# Mutating a minibinder against ribonuclease VapC

A lysine stands out at this site on ribonuclease VapC from Pyrobaculum, offering both a charged tip and a long hydrocarbon stem. It sits on one of two helical stretches that mix hydrophobic and basic side chains, and the starting design, a 73-residue minibinder, meets them with its second and third helices. All structures and binding effects described here are computed, not measured.

Target sequence: MKCLIDTSVLVHSILTGDLSEIKSVEGAVPLVALEEAMYILIRVSAKEAGRGGFYEAKRAFEQGELNLAWRRIRVLNKLAQLLGVVEHKAEDVERAKQIMARYGLLPNDALIAATALRLGYGLLTKDSDFKKVEELTLC

Starting binder sequence: MTRRERAEELAERFNEAYEEVRPLFDESDARFLTRLRRFLVRLAEEDEPDLDLLEWFARRFFKLLAEVKERAQ

Backbone model:
Amino acid sequence: MKCLIDTSVLVHSILTGDLSEIKSVEGAVPLVALEEAMYILIRVSAKEAGRGGFYEAKRAFEQGELNLAWRRIRVLNKLAQLLGVVEHKAEDVERAKQIMARYGLLPNDALIAATALRLGYGLLTKDSDFKKVEELTLC
Amino acid sequence: MTRRERAEELAERFNEAYEEVRPLFDESDARFLTRLRRFLVRLAEEDEPDLDLLEWFARRFFKLLAEVKERAQ
């Protein structure tokens, strides 16, 4: 079974340097997870530099003061290139709204779940909220 | 040592390690580590290799190979 690899797994793998979880599946990266992972890596890197406030992190990034964030983003982009990126369709957004209403997932998570369901993929995630989605197979 | 020479040295190391451990691969190892090895070769062969990226992925590659060897013992 092929699996989407969500934001939580991507970020964890990069921060720990442990690719064994990703190796365990035939996986691909949903586009929204790639975008979200970049944001999280910026916030985490800023927090590690003592600039974790929202506007502090934004200012530090804009001023070129978060070189570690950029290094991690380069790793993320190459990892996504290695795995392959899956795009979303308008119908995934419609199903995501149904998933949000039924199970209470926030929009990014619901979009990932909807895309997995459309493709017949499982989901590799560290986020237990996905267990609520009865139709979804977890890898 | 030049950037090119360091990338070539690292490529020799991960290719040698790959061939040594490859007989022990299960299906998931073969799928992922073969793909990762090809990816590392492409990174090492770039005109101006990004040594930080190459070393990051190569280190993880070596770690995964070590785990394969440990599992086989």
């Amino acid at each position: 079974m092929k699996c989407l690899i969500d934001t939580s797994v991507l970020v964890h793998s990069i921060l720990t340097g442990d690719l064994s979880e990703i190796k365990s599946v035939e996986g691909a990266v949903p586009l929204v997870a790639l975008e979200e992972a970049m944001y999280i890596l910026i916030r985490v890197s800023a927090k590690e530099a003592g600039r974790g406030g929202f506007y502090e992190a934004k200012r530090a990034f804009e001023q070129g003061e978060l070189n570690l964030a950029w290094r991690r983003i380069r790793v993320l982009n190459k990892l996504a290139q290695l795995l392959g990126v899956v795009e979303h369709k308008a119908e995934d957004v419609e199903r995501a709204k149904q998933i949000m209403a039924r199970y209470g997932l926030l929009p990014n998570d619901a979009l990932i779940a909807a895309t997995a369901l459309r493709l017949g993929y499982g989901l590799l995630t560290k986020d237990s909220d996905f267990k609520k989605v009865e139709e979804l197979t977890l890898c | 040592m030049t950037r090119r020479e360091r990338a070539e040295e690292l490529a020799e190391r991960f290719n040698e390690a790959y061939e040594e451990v490859r007989p022990l691969f299960d299906e998931s190892d073969a799928r992922f580590l073969t793909r990762l090895r090809r990816f590392l070769v492409r990174l090492a062969e770039e005109d101006e290799p990004d040594l930080d990226l190459l070393e990051w992925f190569a280190r993880r590659f070596f770690k995964l190979l070590a785990e394969v060897k440990e599992r086989a013992q």

Each mutant is made from, and compared with, the working design, meaning the best design so far. Mutations are always in the binder.

1. What do D29E and F39P do in helix 2, where Asp29 pairs with target Lys23 and Phe39 lies against target Lys78, Gln81 and Leu82? The mutant ranks far worse. Glu29 keeps the salt bridge, but Pro39 reaches only Leu82, and binder Phe32, Leu33 and Arg35 lose contacts too. Proline probably distorts the helix as well as removing a broad ring, though its effect is not isolated.

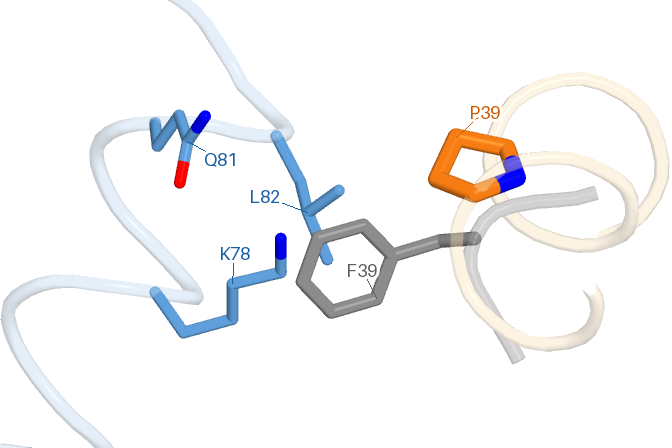
F39P beside target Lys78, Gln81 and Leu82, with the old side chain gray, the new one orange and target residues blue. The close-ups each come from a single predicted structure, whose polar contacts are dashed; the text goes by what most predictions agree on, which may be fewer bonds.

2. Binder Arg31 rests on target Glu26, and Asp50, in a loop, forms a salt bridge with target Arg74. How do R31I and D50W fare? Binding is predicted to be far weaker, and the binder cannot be placed reliably. Both mutations put hydrophobic groups where charges had complemented the target, which may be the cause.

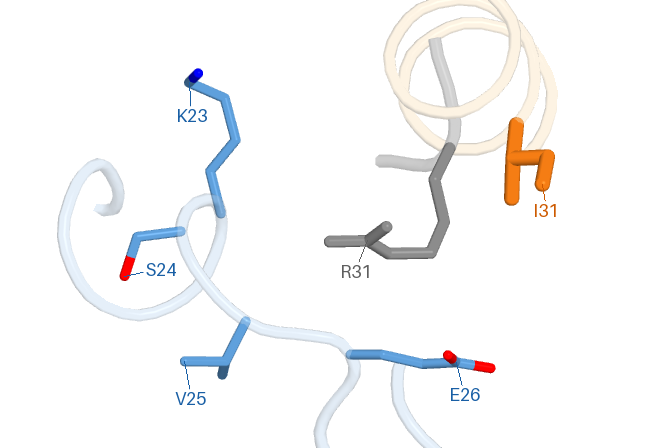
R31I, overlaid on the working design's pose, near target Lys23, Ser24, Val25 and Glu26.

3. What if D50Q and D52Q neutralize both the partner of target Arg74 and a helix 3 aspartate that grazes target Arg71 and Arg74? The ranking is far worse, with no dependable model of the complex. Glutamine can form hydrogen bonds but not salt bridges, so this basic patch seems to favor negative charge.

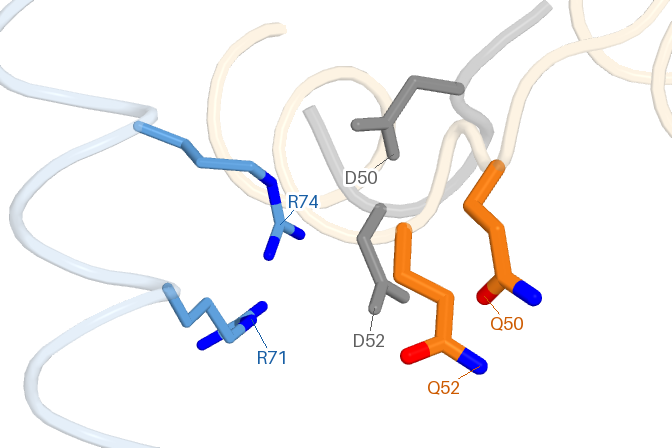
D50Q and D52Q, overlaid on the working design's pose, by target Arg71 and Arg74.

4. Binder Arg35 touches target Leu82 and hydrogen-bonds to its backbone, while Leu53 in helix 3 sits against target Arg74, Val75 and Lys78. What follows from R35A and L53W? The mutant is predicted to bind far more weakly, and its placement is uncertain. Alanine cannot supply that hydrogen bond, and tryptophan may be too bulky for the space.

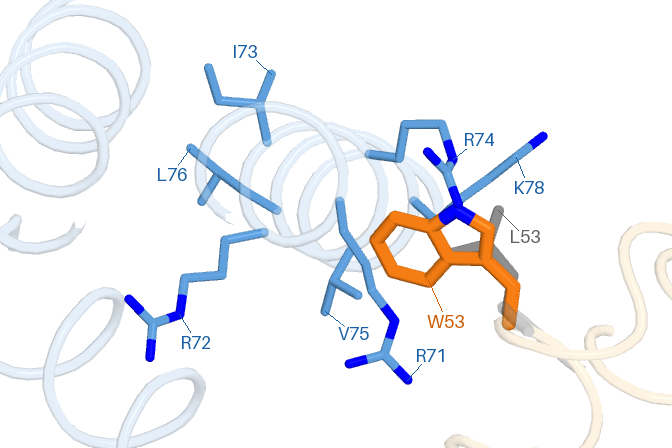
L53W, overlaid on the working design's pose, with target residues including Arg74, Val75 and Lys78.

5. How does the binder respond to D29I and K63A, given that Asp29 pairs with target Lys23 and Lys63 in helix 3 only brushes target Gly17 and Asp18? It ranks far worse. Neither new residue holds a contact, and binder Leu33 and Leu64 lose some packing. Binder Glu67 now pairs with Lys23, but apparently does not make up for the lost aspartate.

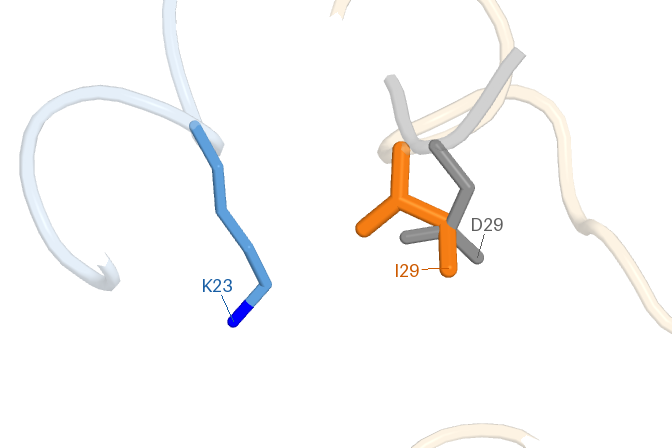
D29I beside target Lys23.

6. What about R31K, next to target Glu26, with F57D, which replaces a helix 3 ring lying on target Val75, Lys78 and Leu79? Predicted binding is far weaker, and no trustworthy pose emerges. Burying a carboxylate against valine and leucine is probably costly, although R31K may contribute.

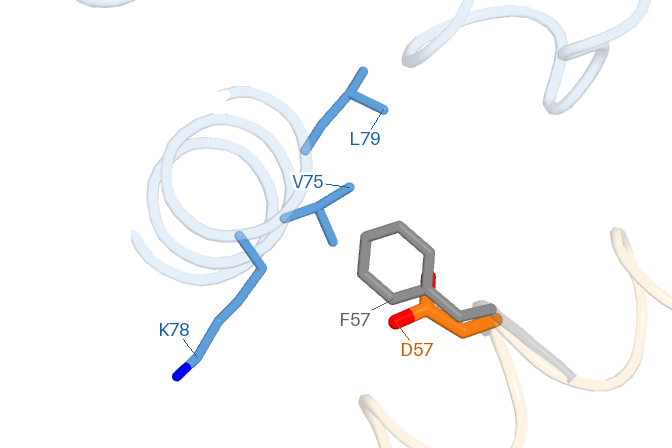
F57D, overlaid on the working design's pose, against target Val75, Lys78 and Leu79.

7. And if F57M replaces the same ring, while K63S shortens the lysine skirting target Gly17 and Asp18? This mutant ranks worse. Met57 only skims target Lys78 and Leu79, Ser63 has no stable partner, and binder Leu53 and Trp56 lose some packing. A flexible hydrophobic chain seems to cover this patch less well than a flat ring.

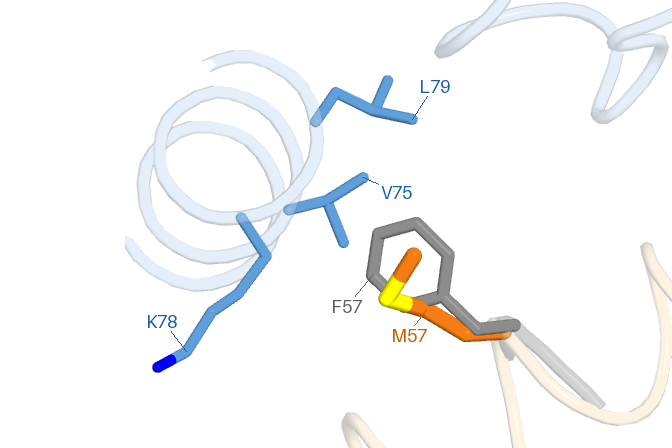
F57M with target Val75, Lys78 and Leu79.

8. Binder Leu33 and Leu64 both lean on target Lys23, and Leu64 also meets target Leu19 and Ser20. What comes of L33R and L64M? The result ranks far worse and cannot be positioned with confidence. Arginine may be repelled by Lys23, but its effect cannot be separated from the methionine's.

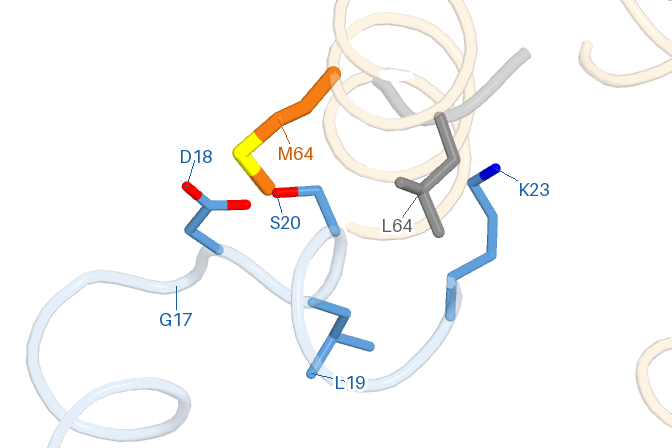
L64M, overlaid on the working design's pose, with target residues including Leu19, Ser20 and Lys23.

9. What happens when R31H and K63Y put rings in place of the arginine on target Glu26 and the lysine near target Gly17 and Asp18? The mutant is predicted to bind more weakly. His31 still lies on Glu26, Tyr63 grazes target Asp18 and Ser20, and binder Glu67 gains a hydrogen bond to Ser20. These contacts do not explain the decline.

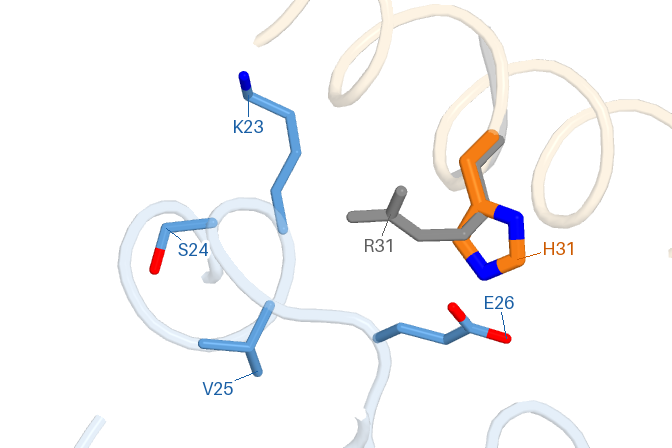
R31H near target Lys23, Ser24, Val25 and Glu26.

10. Binder Glu16 in helix 1 has no lasting target contact, whereas Arg60 in helix 3 touches target Gly17 and Leu19 and hydrogen-bonds to the Gly17 backbone. How do E16R and R60Q fare? The mutant ranks better and becomes the working design. Gln60 keeps the packing and binder Lys63 takes over the hydrogen bond, though Trp56 loses touch with target Leu19. The shorter glutamine may make room for Lys63. Arg16 stays off the interface, but an indirect contribution is possible.

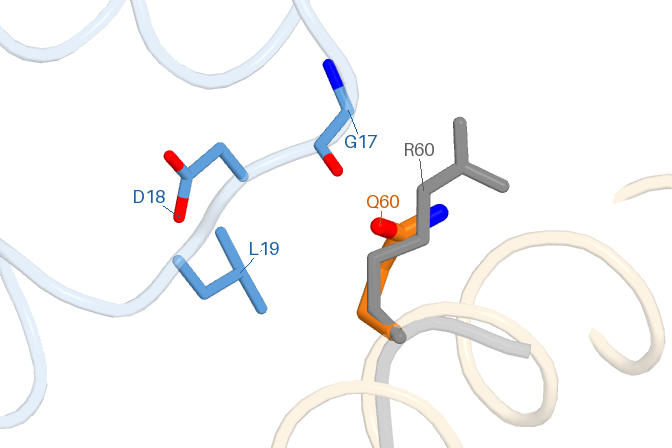
R60Q beside target Gly17, Asp18 and Leu19.

11. Binder Arg31 now hydrogen-bonds to the backbone of target Lys23 and Val25 besides touching Glu26, and Leu64 still meets target Leu19, Ser20 and Lys23. What do R31K and L64Y do? Binding is predicted to be far weaker. Tyr64 keeps its packing and adds hydrogen bonds to target Asp18, Leu19 and Ser20, but Lys31 disengages and binder Phe32 leaves target Ile22 and Leu82. The new polar contacts apparently cannot repay the losses along helix 2.

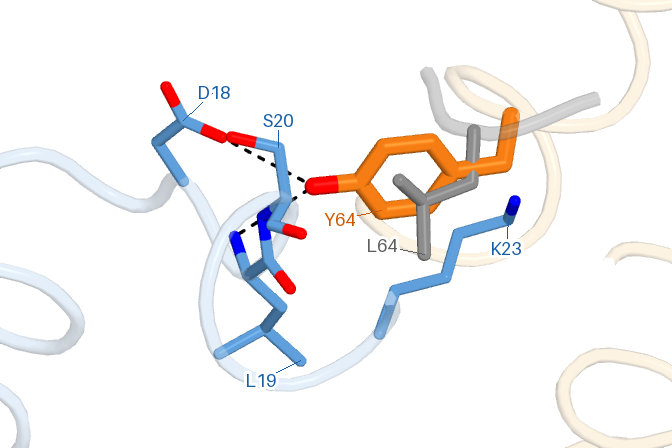
L64Y with target Asp18, Leu19, Ser20 and Lys23.

12. What if R35K alters the residue bonded to the backbone of target Leu82, and L53V trims the one against target Arg74, Val75 and Lys78? This mutant is predicted to bind more tightly, and both mutations are carried forward. Lys35 and Val53 retain those contacts. Binder Asp52 now rests on target Arg71 and pairs with Arg74, and binder Trp56 regains target Leu19. Valine may let helix 3 settle closer, though neither mutation is tested alone.

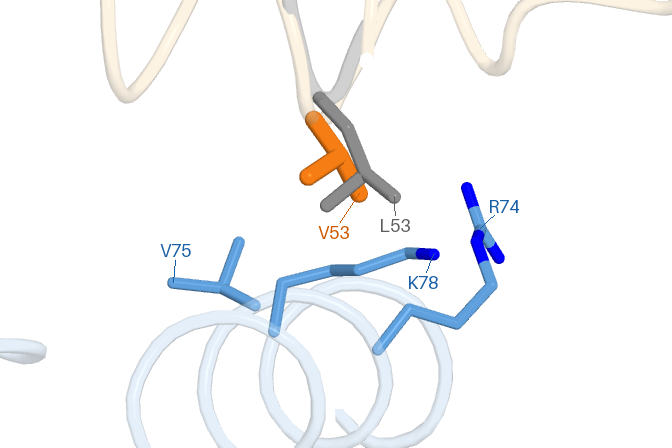
L53V against target Arg74, Val75 and Lys78.

13. Binder Ser28 in helix 2 hydrogen-bonds to target Lys23, and Asp52 pairs with target Arg71 and Arg74. Where do S28E and D52E leave the design? It ranks about the same, so neither is kept. Glu28 forms a salt bridge with Lys23 and touches target Ser24, while Glu52 preserves both pairings. Since binder Asp29 already serves Lys23, another acid may add little.

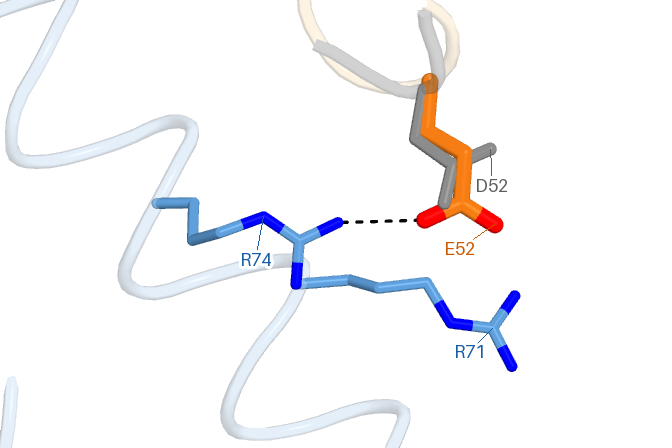
D52E beside target Arg71 and Arg74.

14. What if S28E, again replacing the serine bonded to target Lys23, comes with V41N, at a helix 2 position off the interface? Predicted binding is essentially unchanged, and the working design stands. Glu28 repeats its contacts, Asn41 finds no partner, and binder Trp56 gains target Gly17. An exposed salt bridge may be worth little more than the hydrogen bond it replaces.

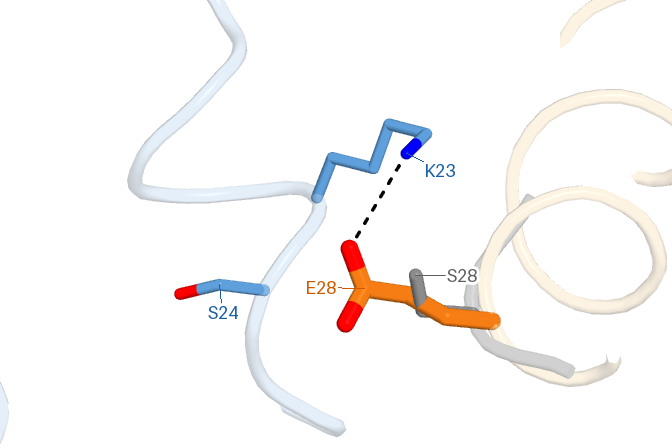
S28E beside target Lys23 and Ser24.

15. How do D29W and W56Y fare, when Asp29 pairs with target Lys23 and Trp56 in helix 3 spans target Ile14, Leu19 and Val75? The mutant ranks far worse. Trp29 lies on Lys23 without a salt bridge. Tyr56 keeps Val75, touches target Gly17 and hydrogen-bonds to the backbone of target Ser13, but gives up Ile14 and Leu19. Lost charge pairing and lost hydrophobic cover could both matter.

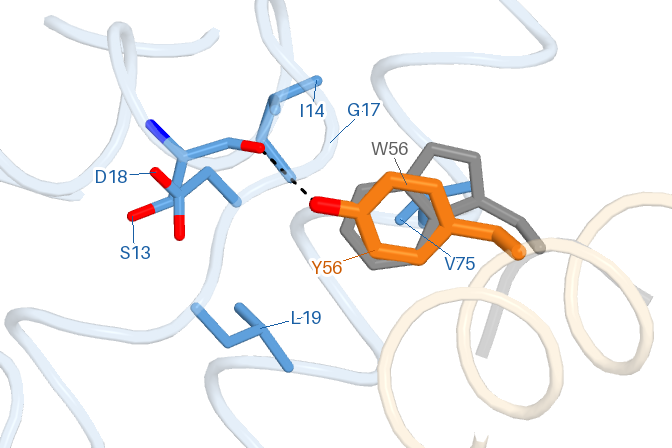
W56Y with target residues including Ser13, Ile14, Leu19 and Val75.

16. Binder Phe32 in helix 2 nestles among target Leu19, Ile22, Lys23 and Leu82, and Lys35 bonds to the Leu82 backbone. What is the effect of F32Y and K35V? The mutant is predicted to bind far more weakly. Tyr32 retains only Lys23, and Val35 scarcely reaches Leu82. The added hydroxyl may fit poorly among hydrophobic neighbors, and valine's side chain cannot donate a hydrogen bond.

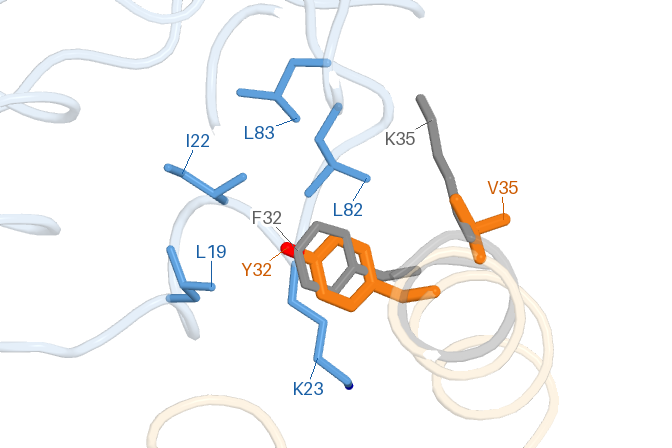
F32Y and K35V with target Leu19, Ile22, Lys23, Leu82 and Leu83.

17. What about F32I in that same hollow, with D50E lengthening the loop's partner for target Arg74? The ranking is far worse. Glu50 keeps the salt bridge, whereas Ile32 touches only target Lys23. Isoleucine probably lacks the reach to span both target helices, though a cost from D50E is not excluded.

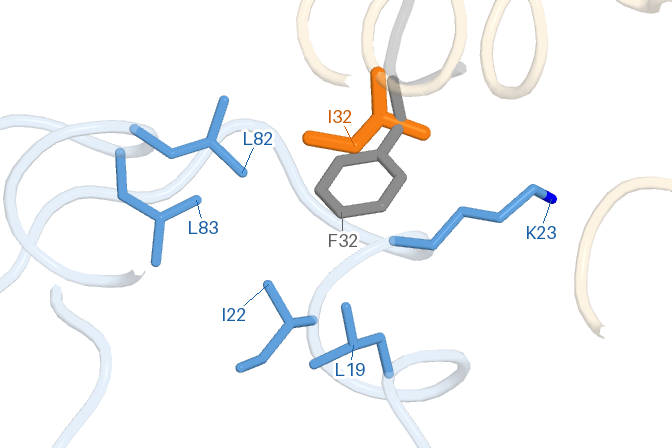
F32I with target Leu19, Ile22, Lys23, Leu82 and Leu83.

18. Binder Glu46, in the loop, pairs with target Lys78, and Leu64 rests on target Ser20 and Lys23. What do E46I and L64T bring? Predicted binding is far weaker. Ile46 holds no contact, Thr64 keeps only Lys23, and binder Phe32 slips from target Ile22 and Leu82. The missing salt bridge and thinner packing may share the blame.

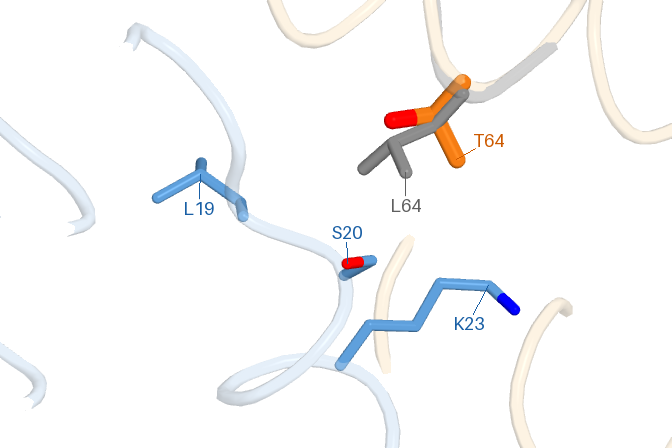
L64T near target Leu19, Ser20 and Lys23.

19. What if F32Q puts an amide where the ring meets target Leu19, Ile22, Lys23 and Leu82, while K63R replaces the lysine bonded to target Gly17? The mutant ranks worse. Arg63 keeps that backbone bond. Gln32 packs only against Lys23 but hydrogen-bonds to the backbone of target Lys23 and Val25, which may partly offset the loss of the ring.

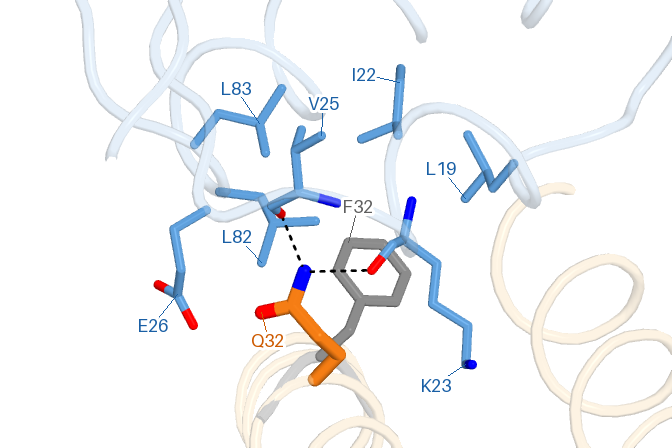
F32Q with target residues including Ile22, Lys23, Val25 and Leu82.

The best design overall is mutant 12, carrying E16R, R35K, L53V and R60Q. It ranks far better than the start, and its interface is predicted with confidence.

Final binder sequence: MTRRERAEELAERFNRAYEEVRPLFDESDARFLTKLRRFLVRLAEEDEPDLDVLEWFARQFFKLLAEVKERAQ

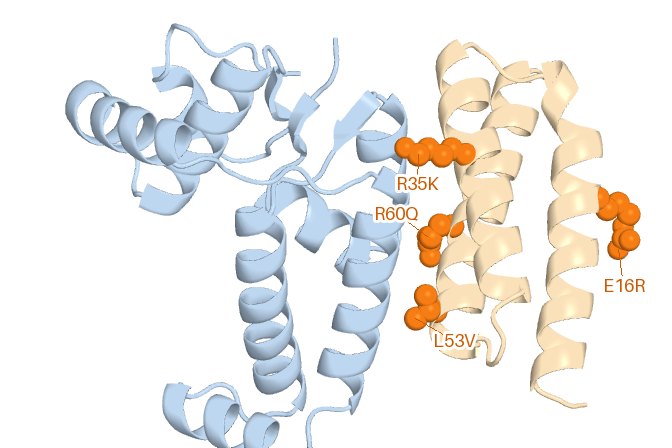
The final complex, with the target pale blue, the binder pale orange and side chains that differ from the start as orange spheres.

What does this target want from a binder? The predictions favor an aromatic center: Phe32 reaching from target Leu19 and Ile22 to Leu82, Phe39 on target Lys78, Gln81 and Leu82, and Trp56 and Phe57 around target Val75. Beside these, they favor a compact hydrophobic residue at binder position 53 and leucine at 64.

Around the rim, they favor acids facing the target's bases: Asp29 for target Lys23, Glu46 for target Lys78, and Asp50 and Asp52 for the patch formed by target Arg71 and Arg74, with glutamate tolerated at 52. Binder Arg31, Lys35 and Lys63 donate hydrogen bonds to the target's backbone, and Gln60 covers target Gly17 and Leu19.

Because the mutations come in pairs, each preference is an inference. Taken together, the predictions argue against proline in helix 2, bulk at 53, charge at 57, stripping the rim of its acids, and trading aromatic packing for extra hydrogen bonds.